User: The target is the CRISPR-associated endoribonuclease Cas2 from Burkholderiales: MSQHATAQWLVTYDIADPRRLSRLFKYLKKNGVPVQYSVFLVEASAIRMAAMMVQIDSIIHPQADDVRAYCLPDTLWQATLGKSILPADTLPGNDFLLR

The starting design is a 94-residue minibinder: HLSKRGLLLLLMMIAALDVYIEYKEHPEEVELEANLEAALEKAAEKVEGEEEISEEDNEQIAATLEMVHADMAEMSAEELRAHRAENMAILNAQ

Co-folded model of the target and the binder:
């Protein structure tokens, strides 16, 4: 079933160089949506995400930069405080908010 | 350019895709687990200095491949070939 082949991922990054940051940001915008500073939400199968991580590896500096991908569960608990800069329905799973 | 861990992951993904394609086309002739283990070991030998990759990085690569195997197991040979072509394009761009 195609649903179990596609998941939601949080891709986080800390890039030391502005040029590499710009390249990574442009790449991630093609594949997902920003949900907060240095965090993207990406919908992809595991095989697609693995290929994306290889592409990201070609952009970053292995000793200076940090990029991580976390596979989100289908039933996601989330809480939001303060001013939201993104629509509440951007994140996957349960949209229960503690406001 | 890819780091050693990035190149290792890429080569192992391509090797796994090759095994799964063969398995989908000739399931009675392919011992999936044994062929996969051999193909991944052979792919690892292609990375110069792969023994310098940390245990943590190797464990992450193995975990990534485990998740990817579930996807591959459910794909047709045509779908697997499409992913193989995508990964080969990444390799060839290096």

Where do they meet?

Reply: Mainly along the target helix running from Ala46 to Ser58. Its Ala46, Ile47, Ala50 and Val54 offer a nonpolar surface, flanked by charged Arg48 and Asp57. All structures and binding effects here are computed predictions, not laboratory measurements. Each step changes binder residues in the template, meaning the best design so far.

User: The first step is His1 to Asn, Val68 to Ile and Met72 to Ala. His1 grazes target Asp57 and Ser58; the other two rest on target Ile47. Will the target be bound less tightly?

Reply: Yes, less tightly, the prediction says. Ile68 adds contact with target Ala50, but Ala72 hardly reaches Ile47. Losing that nonpolar cover may outweigh the gain.

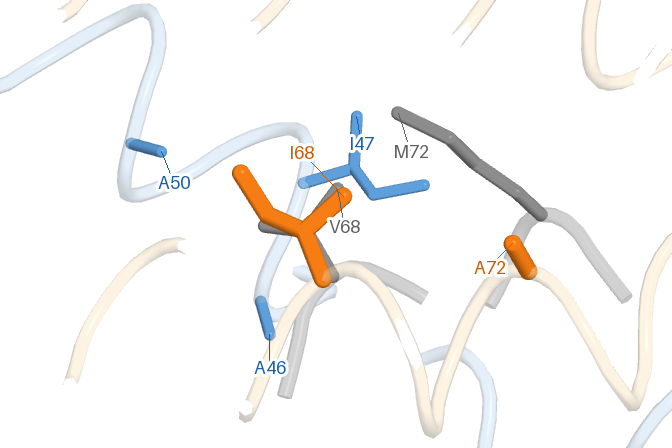
Val68 to Ile and Met72 to Ala by target Ala46, Ile47 and Ala50, with old side chains gray, new ones orange and target residues blue. Each close-up shows one of several predicted models, with close polar atoms joined by dashes; the description keeps to bonds found in a majority of the models.

User: Next come Asp71 to Glu, Glu74 to Gly and His83 to Glu. Asp71 hydrogen-bonds to the target backbone at Ala46 and Ile47, Glu74 brushes target His4, and His83 lies against Ile47. Would I regret ordering this?

Reply: Probably; predicted binding gets worse. Glu71 keeps the hydrogen bonds and Glu83 gains a salt bridge to target Arg48, so the contacts don't explain the decline. Gly74 loses touch with the target and might loosen its own helix.

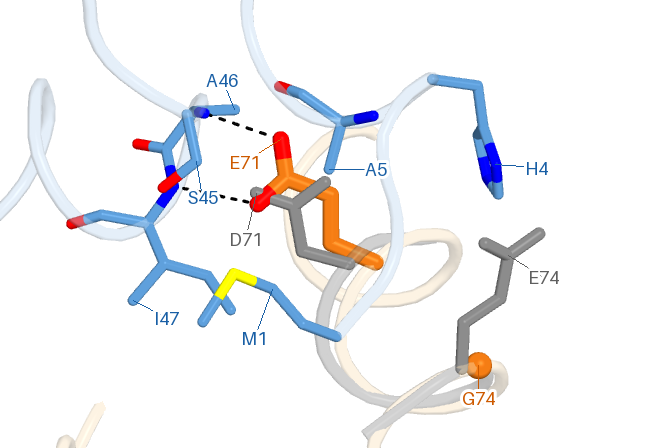
Asp71 to Glu and Glu74 to Gly near target His4, Ser45, Ala46 and Ile47.

User: Take Glu45 to Lys, Gln60 to Arg and Asp71 to Ser. Of these binder residues, only Asp71 holds the target. Has binding improved over the template?

Reply: No, predicted binding has declined sharply. Ser71 only skims target Ser45, Ala46 and Ile47, and binder Leu2 slips off Asp57. Serine is probably too small to replace either aspartate's backbone bonds or its packing.

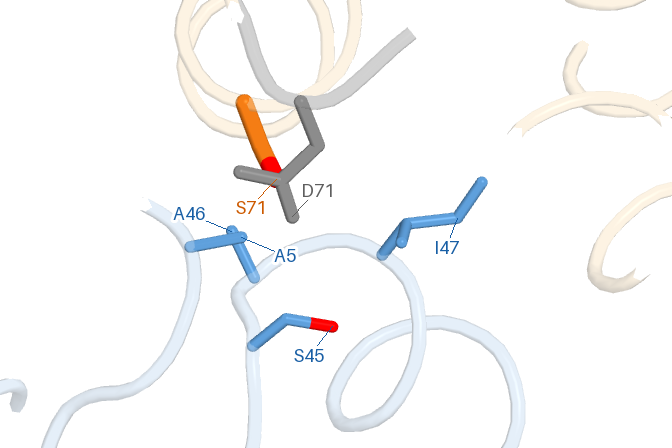
Asp71 to Ser beside target Ser45, Ala46 and Ile47.

User: Leu2 sits against target Val54, Asp57 and Ser58, while Leu17 just reaches Ile47. How does binding shift with Leu2 to Arg and Leu17 to Arg?

Reply: It shifts far downward in the model, which finds no reliable arrangement for the pair. Charges near nonpolar Val54 and Ile47 could be costly, though either change might be responsible.

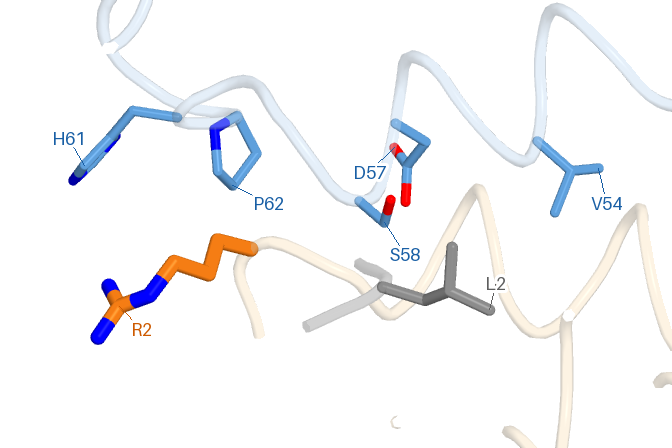
Leu2 to Arg, overlaid on the template's pose, near target Val54, Asp57 and Ser58.

User: Now Arg5 to Lys, Asp71 to Trp and Gln94 to Thr. Asp71 has its backbone bonds, while Arg5 and Gln94 lightly touch target Asp57 and Ser58, respectively. Does this undermine what the template does well?

Reply: Yes, it undermines predicted binding badly, leaving the binder's placement uncertain. Tryptophan cannot accept those hydrogen bonds, but with three changes and no trustworthy contacts, the blame can't be assigned.

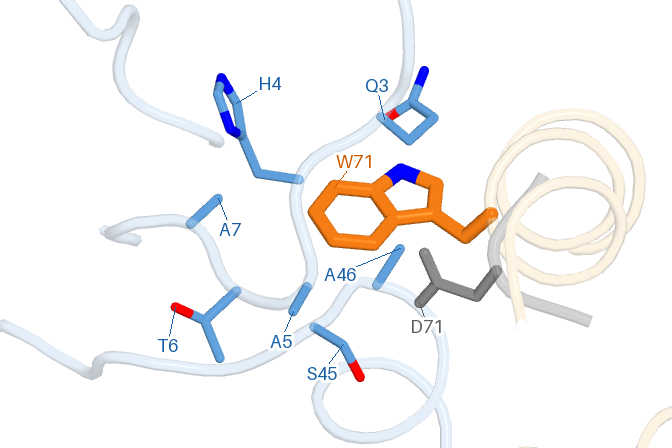
Asp71 to Trp near target Thr6, Ala7, Ser45 and Ala46.

User: Leu2 covers target Val54, Asp57 and Ser58; Glu74 grazes His4, and Gln94 grazes Ser58. True or false: Leu2 to Met, Glu74 to Gln and Gln94 to Arg strengthen binding.

Reply: False; computed binding gets weaker. Met2 retains only Val54, and neither Gln74 nor Arg94 settles against the target. Thinner contact at the edges is a plausible cause.

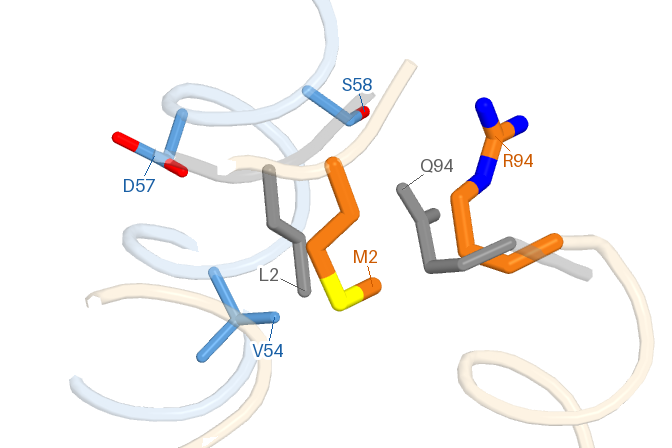
Leu2 to Met and Gln94 to Arg near target Val54, Asp57 and Ser58.

User: Consider Ser3 to Asp, Leu10 to Phe and Glu86 to Pro. Ser3 hydrogen-bonds to target Asp57, Leu10 rests on Val54, and Glu86 forms a salt bridge with Arg48. Is the target bound less tightly?

Reply: Yes, far less tightly by prediction, with no dependable docking. Each change is suspect: Asp3 could repel Asp57, Phe10 could crowd Val54, and proline gives up the salt bridge while probably straining its helix.

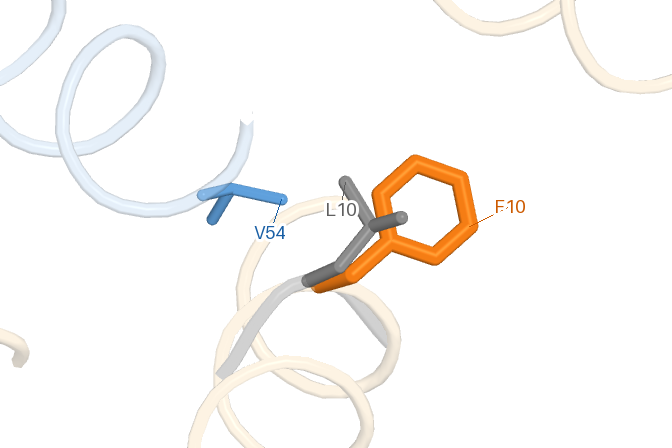
Leu10 to Phe, overlaid on the template's pose, beside target Val54.

User: What about Met12 to Lys, Met75 to Phe and Glu79 to Gln? Only Met75 touches the target, faintly, at Ile47. Is this an order I'd regret?

Reply: No, it improves predicted binding and becomes the template. From a binder loop, Phe75 nestles against target Ala5, Ser45 and Ile47. Gln79 brushes target Ser2, and Lys12 has no steady partner. The ring's broad surface probably helps, outweighing lost contacts between binder Leu2 and Asp57 and between Met72 and Ile47, though it isn't tested alone.

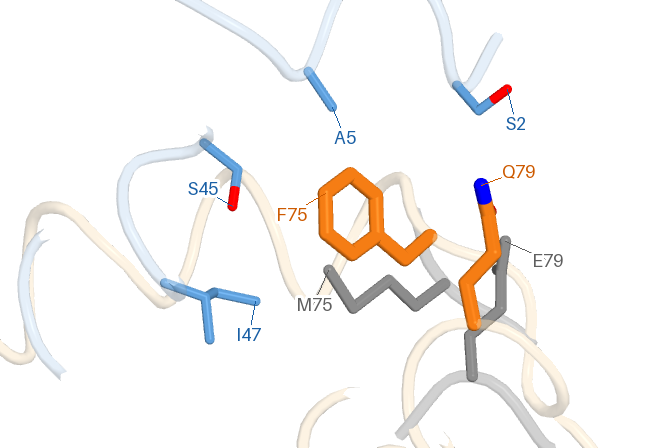
Met75 to Phe and Glu79 to Gln near target Ser2, Ala5, Ser45 and Ile47.

User: Then Asp71 to Glu and Asn87 to Leu. Asp71 still bonds to the target backbone, and Asn87 barely meets target Ala51. Has binding improved over this template?

Reply: Yes, modelled binding has improved, and both changes carry forward. Glu71 keeps the backbone bonds while lying along target Ser45, Ala46 and Ile47. Leu87 covers Ile47 and Ala51, a nonpolar patch that should suit leucine better than asparagine. Binder Met72 regains Ile47 and His83 reaches Ser45, while Ile90 leaves Ala51. Glu71 also appears in an earlier, weaker variant, so it may not be the driver.

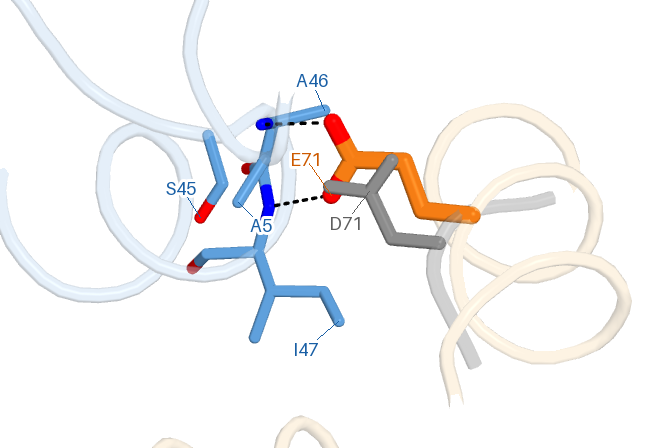
Asp71 to Glu beside target Ser45, Ala46 and Ile47.

User: In this template, Arg5 forms a salt bridge with target Asp57, and Leu17 grazes Ile47. Which way does binding shift with Arg5 to Pro and Leu17 to Val?

Reply: It shifts steeply downward in the prediction. Val17 still grazes Ile47, but Pro5 loses the bridge. Binder Leu2 and Ser3 gain contacts around Asp57, while Glu71 and Met72 stop packing against Ile47 and Phe75 leaves Ser45. Removing the charge pair may tilt the whole binder.

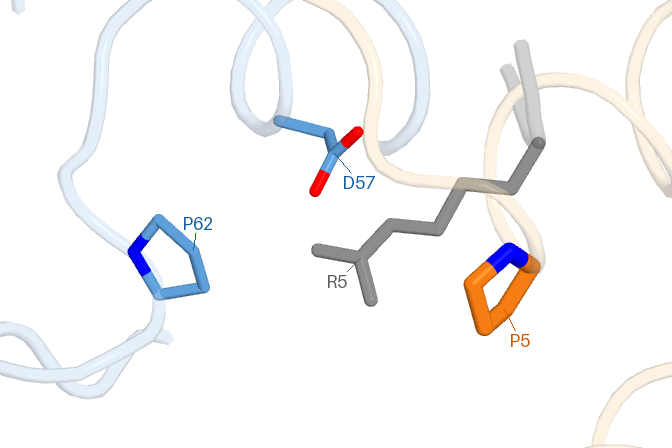
Arg5 to Pro near target Asp57 and Pro62.

User: Suppose Met13, Met67 and Glu71 each change to Tyr. Met13 rests on target Ala50, Met67 on Trp9 and Ala46, and Glu71 holds the backbone of Ala46 and Ile47. Does that undermine the template?

Reply: Yes, severely, according to the model, and no convincing complex emerges. Three rigid rings together may overcrowd a surface that flexible side chains fit closely.

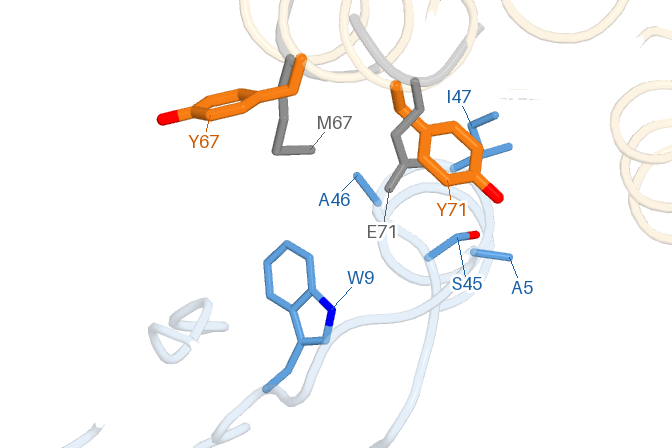
Glu71 to Tyr and Met67 to Tyr, overlaid on the template's pose, near target Trp9, Ala46 and Ile47.

User: Binder Leu40 and Asn58 have no steady target contact, while Glu71 spans target Ser45 to Ile47. True or false: Leu40 to Glu, Asn58 to Arg and Glu71 to Trp strengthen binding.

Reply: True, predicted binding improves, making this the template. Trp71 gives up the backbone bonds but spreads across target Thr6, Ala7, Ser45 and Ala46; binder Val68 loses Ala46. Glu40 and Arg58 make no steady contact. Broader packing may replace the bonds. Since Trp71 also appears in a much weaker variant, its surroundings or accompanying changes seem to matter.

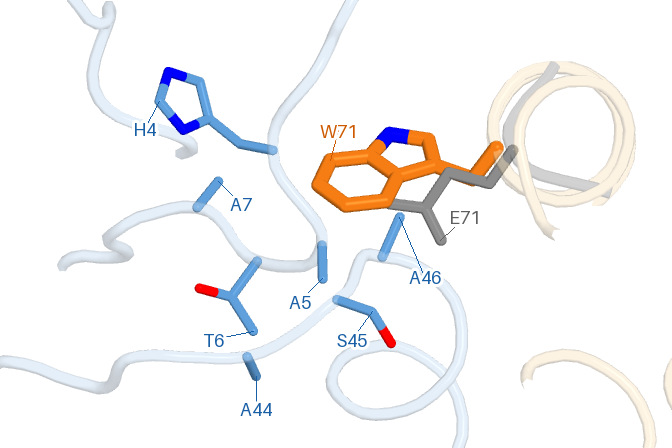
Glu71 to Trp beside target Thr6, Ala7, Ser45 and Ala46.

User: Next are Val68 to Glu and His83 to Phe. Both old residues lie against target Ile47, and His83 also hydrogen-bonds to Ser45. Will the target be held less tightly?

Reply: Yes, much less tightly in the prediction, which cannot place the binder with confidence. Glu68 would press a charge against nonpolar Ile47, and phenylalanine cannot make histidine's hydrogen bond. Either could matter.

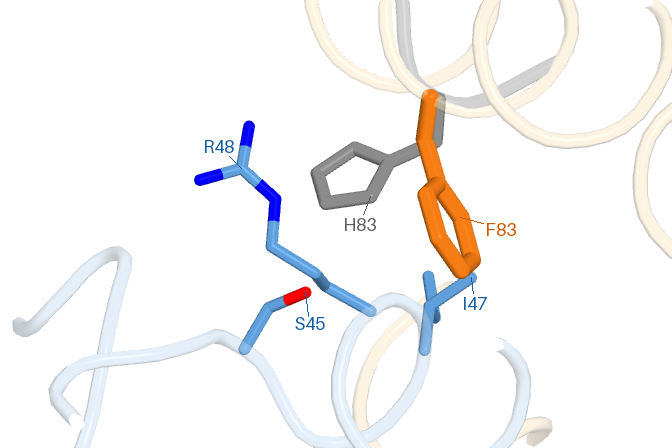
His83 to Phe, overlaid on the template's pose, near target Ser45, Ile47 and Arg48.

User: Met67 leans on target Ala46, and Trp71 covers Thr6, Ala7, Ser45 and Ala46. Would I regret ordering Met67 to Val with Trp71 to Glu?

Reply: Not really; expected binding is about the same, so the template stays. Glu71 restores the backbone bonds, while Val67 hardly reaches Ala46 and Phe75 loses Ser45. Hydrogen bonding and ring packing look like comparable options at position 71, which cautions against crediting tryptophan alone for the earlier gain.

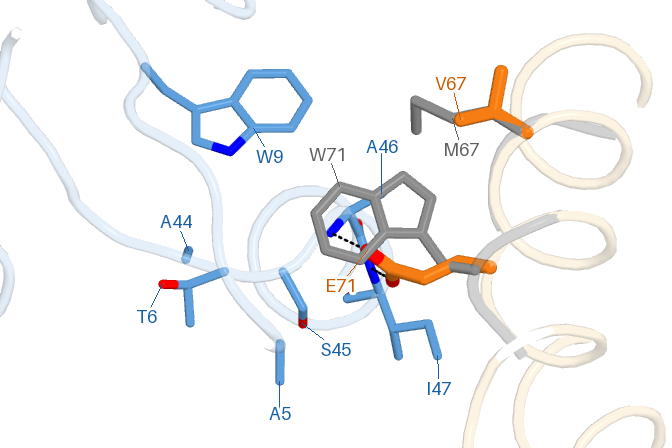
Trp71 to Glu and Met67 to Val near target Thr6, Ser45, Ala46 and Ile47.

User: Take Met13 to Gln, Phe75 to Lys and Gln79 to Ser. Met13 touches target Ala50, Phe75 covers Ala5, Ser45 and Ile47, and Gln79 skims Ala5. Does binding improve on the template?

Reply: No, predicted binding declines greatly, and the docking is unresolved. Two nonpolar contact residues turn polar at once, probably leaving Ala50 and Ile47 poorly covered.

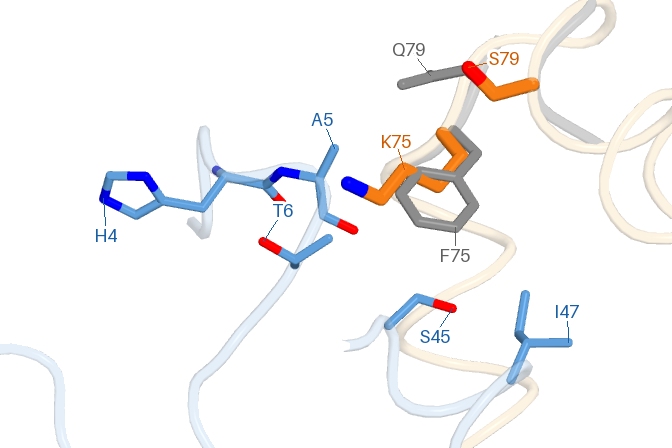
Phe75 to Lys and Gln79 to Ser, overlaid on the template's pose, near target Ala5, Ser45 and Ile47.

User: Glu74 now rests against target Met1, and Leu87 against Ile47 and Ala51. How does binding shift with Glu74 to Gln and Leu87 to Arg?

Reply: It shifts far downward in the model, with no credible placement. Arg87 would bring positive charge onto a nonpolar patch beside target Arg48. That seems the likelier cause, although Gln74 appears in another weaker variant too.

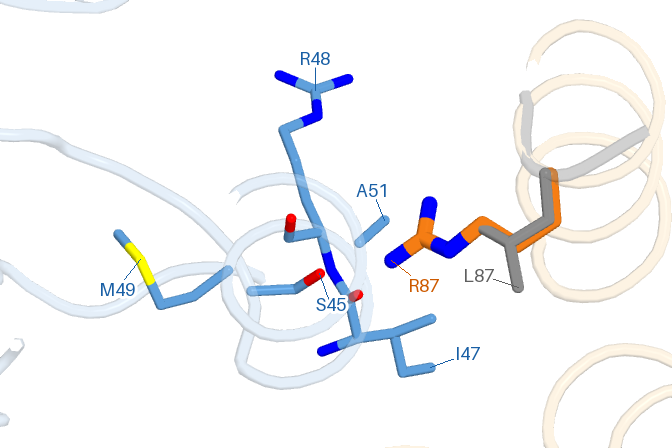
Leu87 to Arg, overlaid on the template's pose, near target Ile47, Arg48 and Ala51.

User: Which design is best overall?

Reply: The template from the twelfth step, predicted to bind far better than the start. It carries Lys12, Glu40, Arg58, Trp71, Phe75, Gln79 and Leu87: HLSKRGLLLLLKMIAALDVYIEYKEHPEEVELEANLEAAEEKAAEKVEGEEEISEEDREQIAATLEMVHAWMAEFSAEQLRAHRAELMAILNAQ

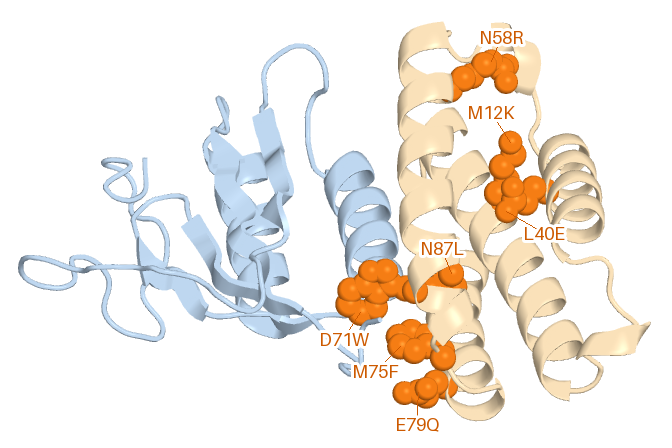
The whole final complex, with the target pale blue, the binder pale orange and side chains that differ from the start as orange spheres.

User: What does this target want from a binder?

Reply: The predictions favor nonpolar cover around target Ile47, supplied by binder Val68, Met72, Phe75 and Leu87. That cover continues with Met67 on target Ala46, Met13 on Ala50, and Leu2 and Leu9 on Val54. Binder position 71, facing target Ser45 and Ala46, suits either an acid that bonds to the backbone or, in the right setting, a tryptophan that packs broadly.

They also favor polar partners around the edge: binder Ser3 and Arg5 for target Asp57, His83 for Ser45, and Glu86 for Arg48. They disfavor charges on the nonpolar patch, small residues at binder positions 71 and 72, prolines in place of salt-bridging residues, and several new rings at once. Because every step combines changes, these preferences for single positions remain inferences.